Scientist: How does a binder grip a site where exposed methionine, proline and isoleucine lie among charged side chains and glycines that offer little but backbone? The target is a thioredoxin family protein from an unclassified Sphingopyxis.

Its sequence is: MDIHDADFEQQVLKAEGPVLVDVWAHGCGPCKMVGAGLERIHARDPGAFTLVYANQQDIPEAAARLSVRASPTLILFHDGEEIARRSGALIESQLVNWLDQSLPKS

The starting design, a 63-residue helical minibinder, is: MERYRRLFRERGAEREFERFVSLYRRAGDEQAASIAAEFADAFMDDDDLFDFFEDLLRELESQ

Predicted structure:
Amino acid sequence: MDIHDADFEQQVLKAEGPVLVDVWAHGCGPCKMVGAGLERIHARDPGAFTLVYANQQDIPEAAARLSVRASPTLILFHDGEEIARRSGALIESQLVNWLDQSLPKS
Amino acid sequence: MERYRRLFRERGAEREFERFVSLYRRAGDEQAASIAAEFADAFMDDDDLFDFFEDLLRELESQ
């Protein structure tokens, strides 16, 4: 799901359960790799979190508020609050490990 | 690793590749991810090279 600033409150802050926001940019090589890894992870357990994509230029207000400084930046929200973030080029196993350490136990 | 070195050598970037490998191996997890992102942005205009980038990182992580 791709969002803009107008969508952020409803789709990220007010969503039920954990929301993983992938903040990406055009011309960003590792953004494609990380996005593909997240799609594979999410497809294996779609109920574990909601996956949201946000082009940094489409969320200028949210990105400023969140101090997003690198691309891609992954931010995990739960109950309207940021509970974890990670940036950079990550392979699927690194993404899995990070999510395992960061997601609320249920 | 020799396949990836050859790909970068063919593009005149073997020195940059060797520097990246050295920096990545010495870095902690967050710094390594940042170094990999910068390398990808500097040298990965080509979708074919980009397709191999994940495999390169996987090989580096297995060592």
């Amino acid at each position: 799901m791709d969002i803009h600033d107008a969508d952020f409150e409803q789709q990220v802050l007010k969503a039920e359960g954990p929301v993983l926001v992938d903040v990406w940019a055009h011309g960003c090589g590792p953004c494609k790799m990380v996005g593909a890894g997240l799609e594979r992870i999410h497809a294996r357990d779609p109920g574990a979190f909601t996956l949201v994509y946000a082009n940094q230029q489409d969320i200028p207000e949210a990105a400023a508020r969140l101090s997003v400084r690198a691309s891609p930046t992954l931010i995990l929200f739960h109950d309207g609050e940021e509970i974890a973030r990670r940036s950079g080029a990550l392979i699927e196993s690194q993404l899995v490990n990070w999510l395992d350490q960061s997601l609320p136990k249920s | 690793m020799e396949r990836y070195r050859r790909l970068f050598r063919e593009r005149g970037a073997e020195r940059e590749f060797e520097r990246f490998v050295s920096l990545y191996r010495r870095a902690g997890d967050e710094q390594a991810a940042s170094i990999a992102a910068e390398f990808a942005d500097a040298f990965m205009d080509d979708d074919d090279l980009f397709d191999f980038f994940e495999d390169l990182l996987r090989e580096l992580e297995s060592q």

Colleague: The binder approaches that surface with its third and fourth helices. Every structure and outcome here is a computed prediction, and none is measured.

Scientist: The first round is F50V. The binder's Phe50, on helix 4, lies against the target's Gly29, Pro30, Lys32 and Met33.

Colleague: It ranks lower than the baseline, meaning the best design so far, and is dropped. No reliable pose emerges. Valine is probably too short to cover the surface that the ring spans.

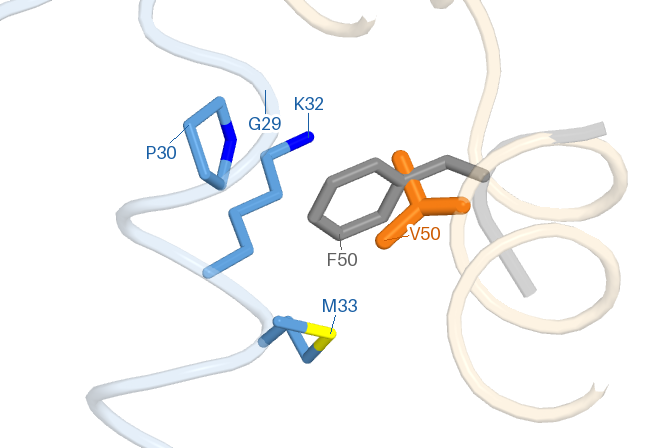
F50V overlaid on the earlier pose, with the old side chain gray, the new one orange, and target Gly29, Pro30, Lys32 and Met33 blue. These views use one predicted model apiece and draw its polar contacts as dashes; the text goes by what most predictions agree on, which may be fewer bonds.

Scientist: What about F50L+E54K+L57Y? Besides that ring, it replaces Glu54, which touches target Met33 and Ile91 and pairs with target Arg40, and Leu57, which also meets Ile91.

Colleague: This is inferior by the score, and its placement is uncertain. Lysine might repel Arg40, but the three changes cannot be separated.

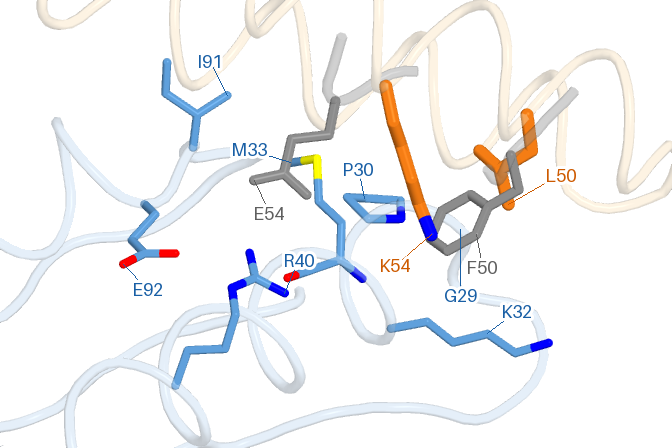
F50L+E54K overlaid on the earlier pose, near target Lys32, Met33, Arg40 and Ile91.

Scientist: And A33K? The binder's Ala33, on helix 3, rests against target Gly88 and Leu90 and shares a backbone hydrogen bond with target Ala89.

Colleague: It ranks lower, with no dependable pose. A long, charged side chain may fit poorly so close to the target's loop.

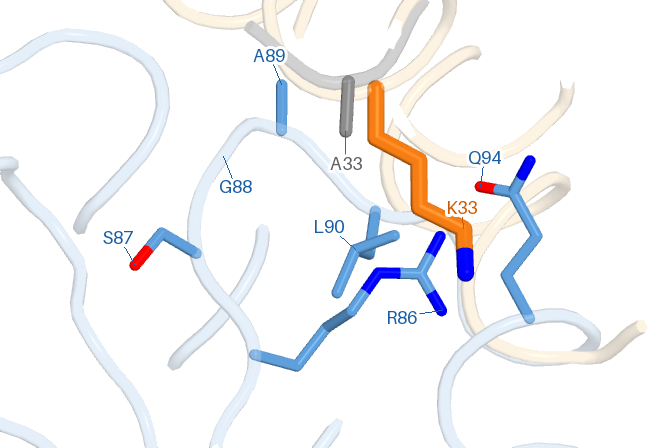
A33K overlaid on the earlier pose, near target Gly88, Ala89 and Leu90.

Scientist: One helical turn along, Ala37 touches target Gly88. What does A37L do?

Colleague: Leucine is inferior by the score, so the starting design remains the baseline. The binder finds no settled position, perhaps because there is little room here.

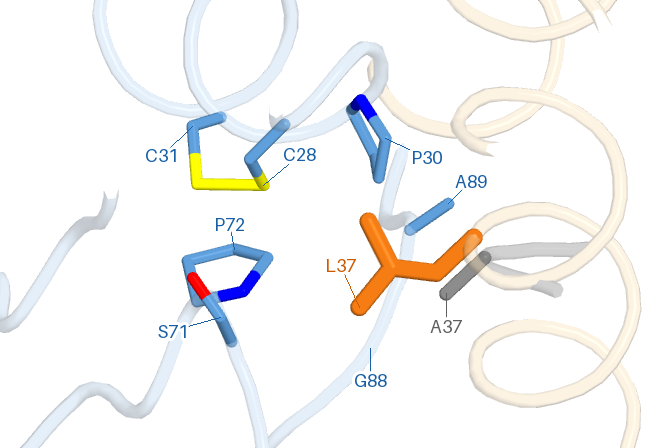
A37L overlaid on the earlier pose, near target Pro30, Pro72 and Gly88.

Scientist: Next is M44K. Met44, on helix 3, has no consistent contact with the target.

Colleague: It ranks far higher and becomes the baseline. Lys44 lies along target Gly27 and Gly29 and hydrogen-bonds to the Gly27 backbone, while its own backbone bonds to target Lys32. Lysine can donate a hydrogen bond where methionine's side chain cannot, which may help anchor this end.

The pose also shifts. The binder's Ala36 now meets target Met33, its Ala37 meets target Pro30, and its Asp29 backbone bonds to target Gln94. The packing against target Gly88 and the bond to target Ala89 disappear.

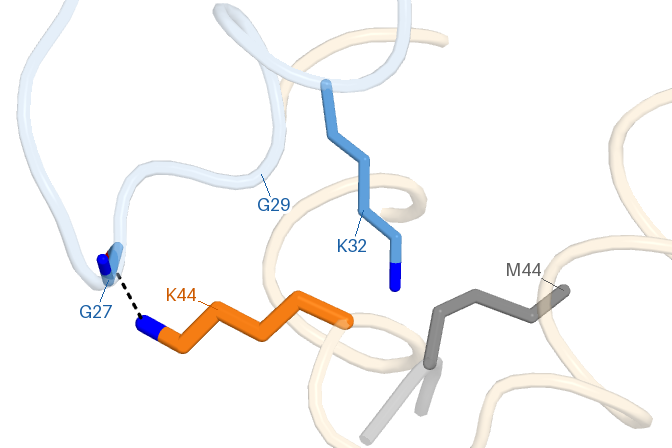
M44K with the old binder overlaid on the new pose, beside target Gly27, Gly29 and Lys32.

Scientist: How about D41F? Asp41 hydrogen-bonds to the backbone of target Gly29 and touches target Pro30.

Colleague: That is far inferior by the score, and no trustworthy pose remains. Gly29 sits at the start of a target helix, where a carboxylate can accept a bond from an exposed amide. Phenylalanine cannot, and its bulk probably adds to the cost.

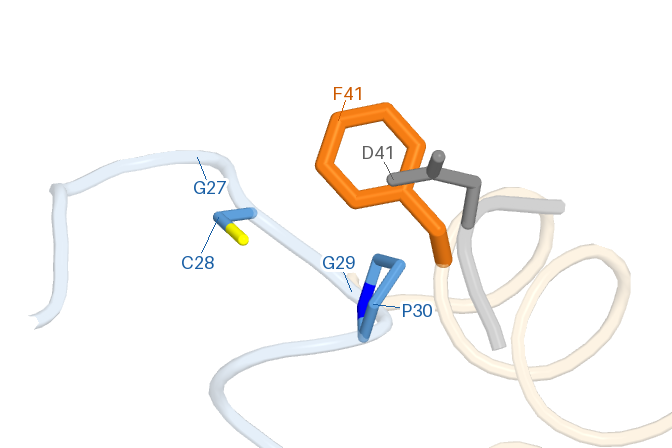
D41F overlaid on the earlier pose, near target Gly27, Cys28, Gly29 and Pro30.

Scientist: With Ala37 now against target Pro30, what does A37I give?

Colleague: It ranks far lower. Isoleucine reaches target Pro30, Met33 and Ala89, but the binder's Ala36 and Phe53 lose Met33, and its Asp29 loses target Gln94. The branched side chain seems to wedge the surfaces apart.

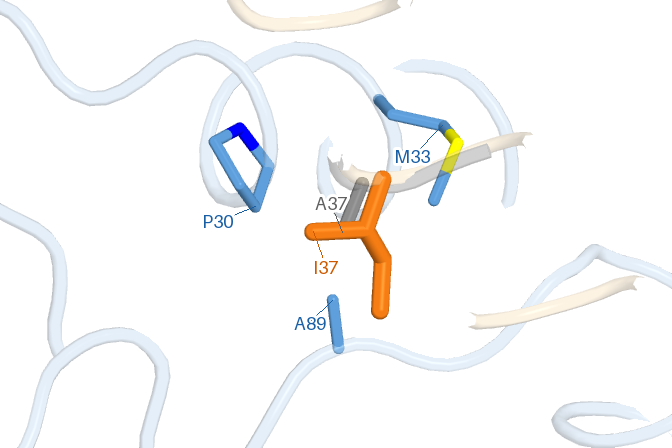
A37I beside target Pro30, Met33 and Ala89.

Scientist: Then D29E, where Asp29 bonds through its backbone to target Gln94?

Colleague: The ranking is essentially unchanged, and aspartate stays. Glutamate keeps the same bond, as one might expect when the backbone makes it.

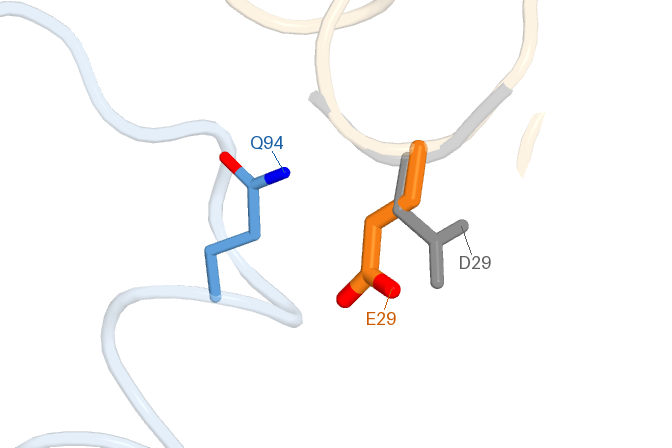
D29E beside target Gln94.

Scientist: What of E54W? In this baseline, Glu54 forms a salt bridge with target Arg40.

Colleague: It ranks about level and is not kept. Tryptophan spreads over target Met33, Ala36, Gly37 and Arg40. The binder's Glu61 gains a bond to the target's Ser93 backbone, while its Phe53 loses Met33. The new contacts may simply offset the lost ones.

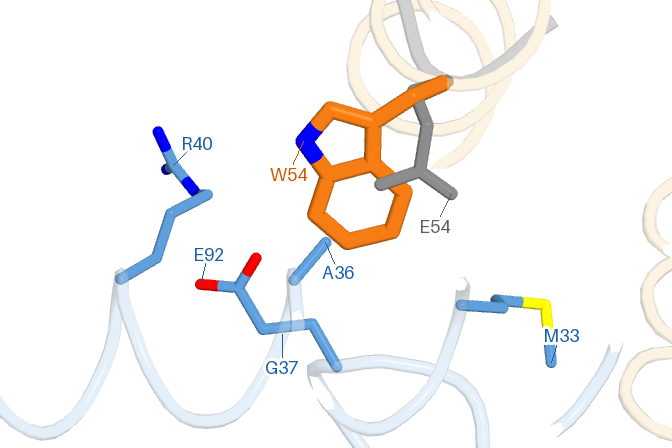
E54W beside target Met33, Ala36, Gly37 and Arg40.

Scientist: And K44H, replacing the lysine that engages target Gly27, Gly29 and Lys32?

Colleague: Histidine is inferior by the score. It makes the same contacts, so they don't explain the drop. Lysine's flexibility or more dependable positive charge might matter.

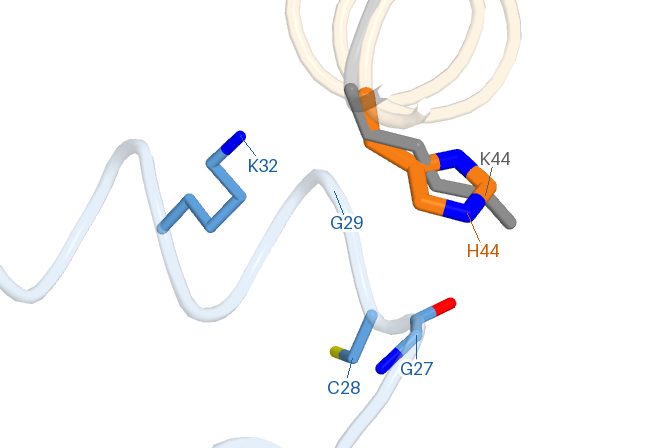
K44H beside target Gly27, Gly29 and Lys32.

Scientist: Phe50 now rests on target Lys32 and Met33. How does F50D fare?

Colleague: It ranks far lower, and the binder cannot be placed reliably. Although aspartate could in principle pair with Lys32, this spot appears to need a broad nonpolar surface.

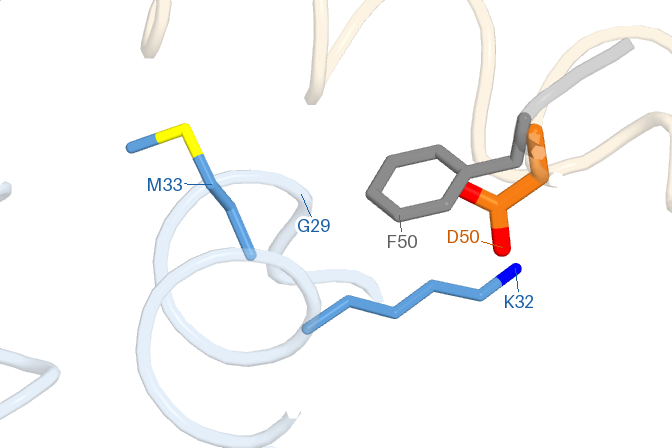
F50D overlaid on the earlier pose, near target Gly29, Lys32 and Met33.

Scientist: Consider A33L+D41W+K44E. Ala33 only grazes target Ala89, Leu90, Ile91 and Gln94. Asp41 holds target Gly29 and Pro30, and Lys44 holds target Gly27, Gly29 and Lys32.

Colleague: The combination is far inferior by the score, with no convincing pose. Removing both side chains that bond to the glycine backbones is a plausible cause, though no single change can be blamed.

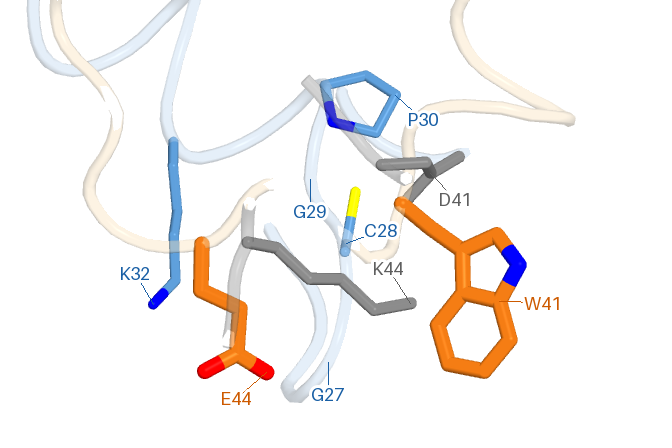
D41W+K44E with target Gly27, Gly29, Pro30 and Lys32.

Scientist: What happens with A32F? The binder's Ala32 just brushes target Ile91.

Colleague: It ranks lower. The ring still only skims Ile91, and the bond from binder Asp29 to target Gln94 is lost. The extra bulk apparently buys no useful packing.

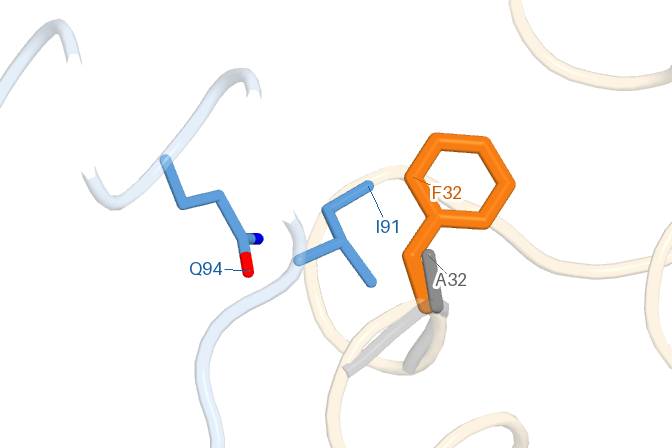
A32F near target Ile91 and Gln94.

Scientist: Now Q31N+E38F+E54M. Gln31 and Glu38, on helix 3, make no lasting target contact, while Glu54 pairs with target Arg40.

Colleague: This set is superior by the score, and all three changes enter the baseline. Met54 trades the salt bridge for contact with target Met33, while Asn31 and Phe38 stay off the interface. The binder's Leu57 gains target Ile91 and its Glu61 bonds to the target's Ser93 backbone, though its Phe53 loses Met33. Better nonpolar packing along helix 4 could be responsible, but Met54 is not tested alone.

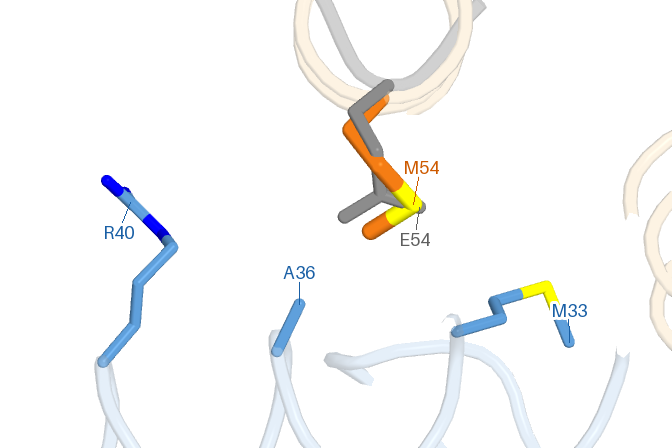
E54M beside target Met33, Ala36 and Arg40.

Scientist: And D29H? The Asp29 backbone still bonds to target Gln94.

Colleague: The two designs rank about the same, so the baseline stands. Histidine keeps only a glancing contact with Gln94, suggesting that the bond contributes little.

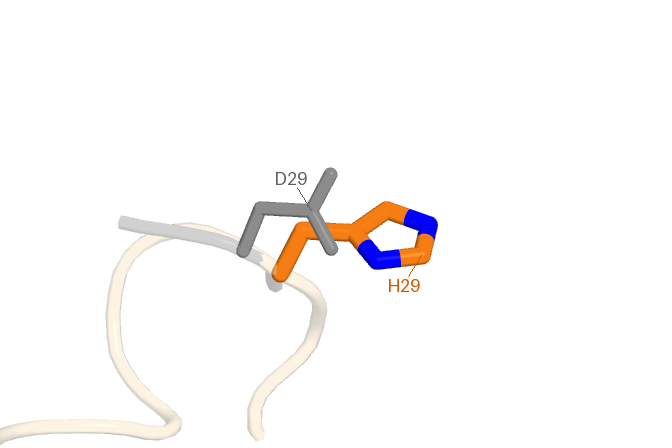
D29H, with no target residue close enough to draw.

Scientist: What about A27G? Ala27, on the binder's helix 2, has no stable contact with the target.

Colleague: Glycine ranks higher and is carried forward. It has no stable contact either, and the bond from binder Asp29 to target Gln94 goes, so the contacts leave this gain unexplained.

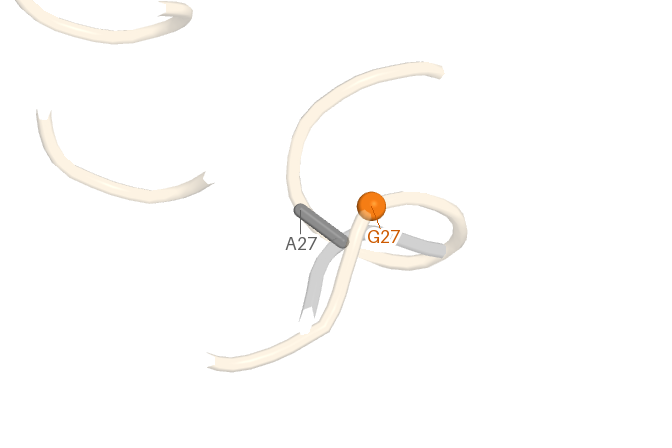
A27G, with no target residue near enough to show.

Scientist: Then A37G+K44R+E61A? Ala37 touches target Pro30, and Lys44 engages target Gly27, Gly29 and Lys32. Glu61 lies against target Ile91 and bonds to the target's Glu92 and Ser93 backbones and Ser93 side chain.

Colleague: It is roughly tied by the score and is not adopted. Arg44 reproduces lysine's contacts, and the binder's Gly37 only grazes target Pro30, Met33 and Ala89. Ala61 loses hold of the target, and binder Met54 loses target Ala36. Arginine looks like a workable substitute, although gains and losses could be cancelling.

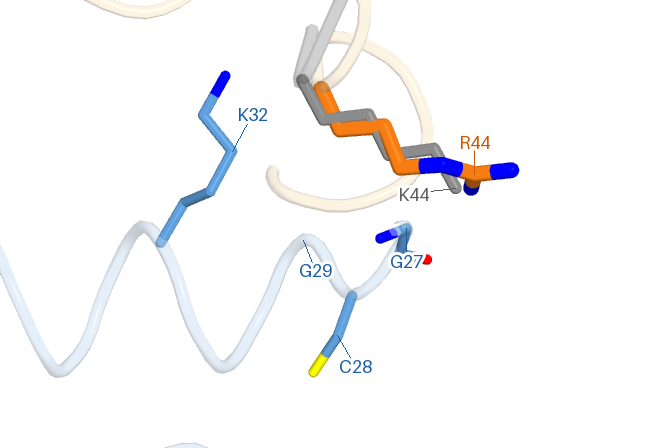
K44R beside target Gly27, Gly29 and Lys32.

Scientist: Which design comes out best overall?

Colleague: The one carrying A27G+Q31N+E38F+M44K+E54M. It ranks far higher than the start, and its interface is predicted with confidence.

Its sequence is: MERYRRLFRERGAEREFERFVSLYRRGGDENAASIAAFFADAFKDDDDLFDFFMDLLRELESQ

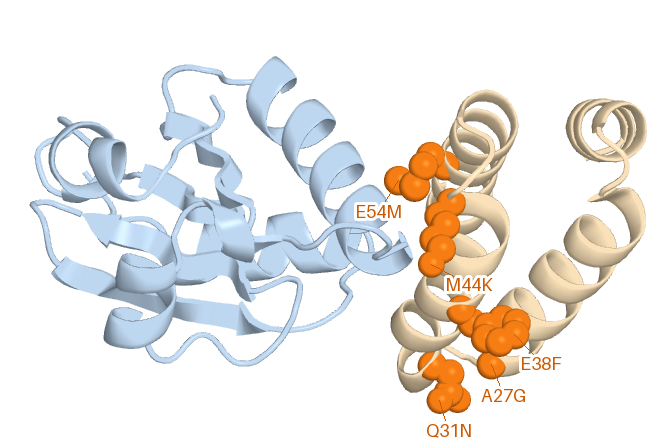
The final complex, with the target pale blue, the binder pale orange, and side chains that differ from the start as orange spheres.

Scientist: So what does this target want from a binder?

Colleague: The predictions favor polar side chains that bond to the exposed backbone at target Gly27 and Gly29: aspartate at binder position 41, and lysine, or possibly arginine, at 44. They also favor nonpolar cover for target Met33, supplied by the binder's Ala36, Ala40, Phe50, Phe53, Met54 and Leu57, with the ring at 50 retained. Binder position 37 does best staying small against target Pro30.

At the edges, binder Asp47 pairs with target Lys32, and binder Glu61 bonds around target Ser93, though Glu61 may be dispensable. Designs rank lower with bulk at binder positions 32, 37 or 41, valine or aspartate at 50, or, in the starting pose, lysine at 33. A larger side chain can touch more of the target and still weaken predicted binding, probably by displacing its neighbors.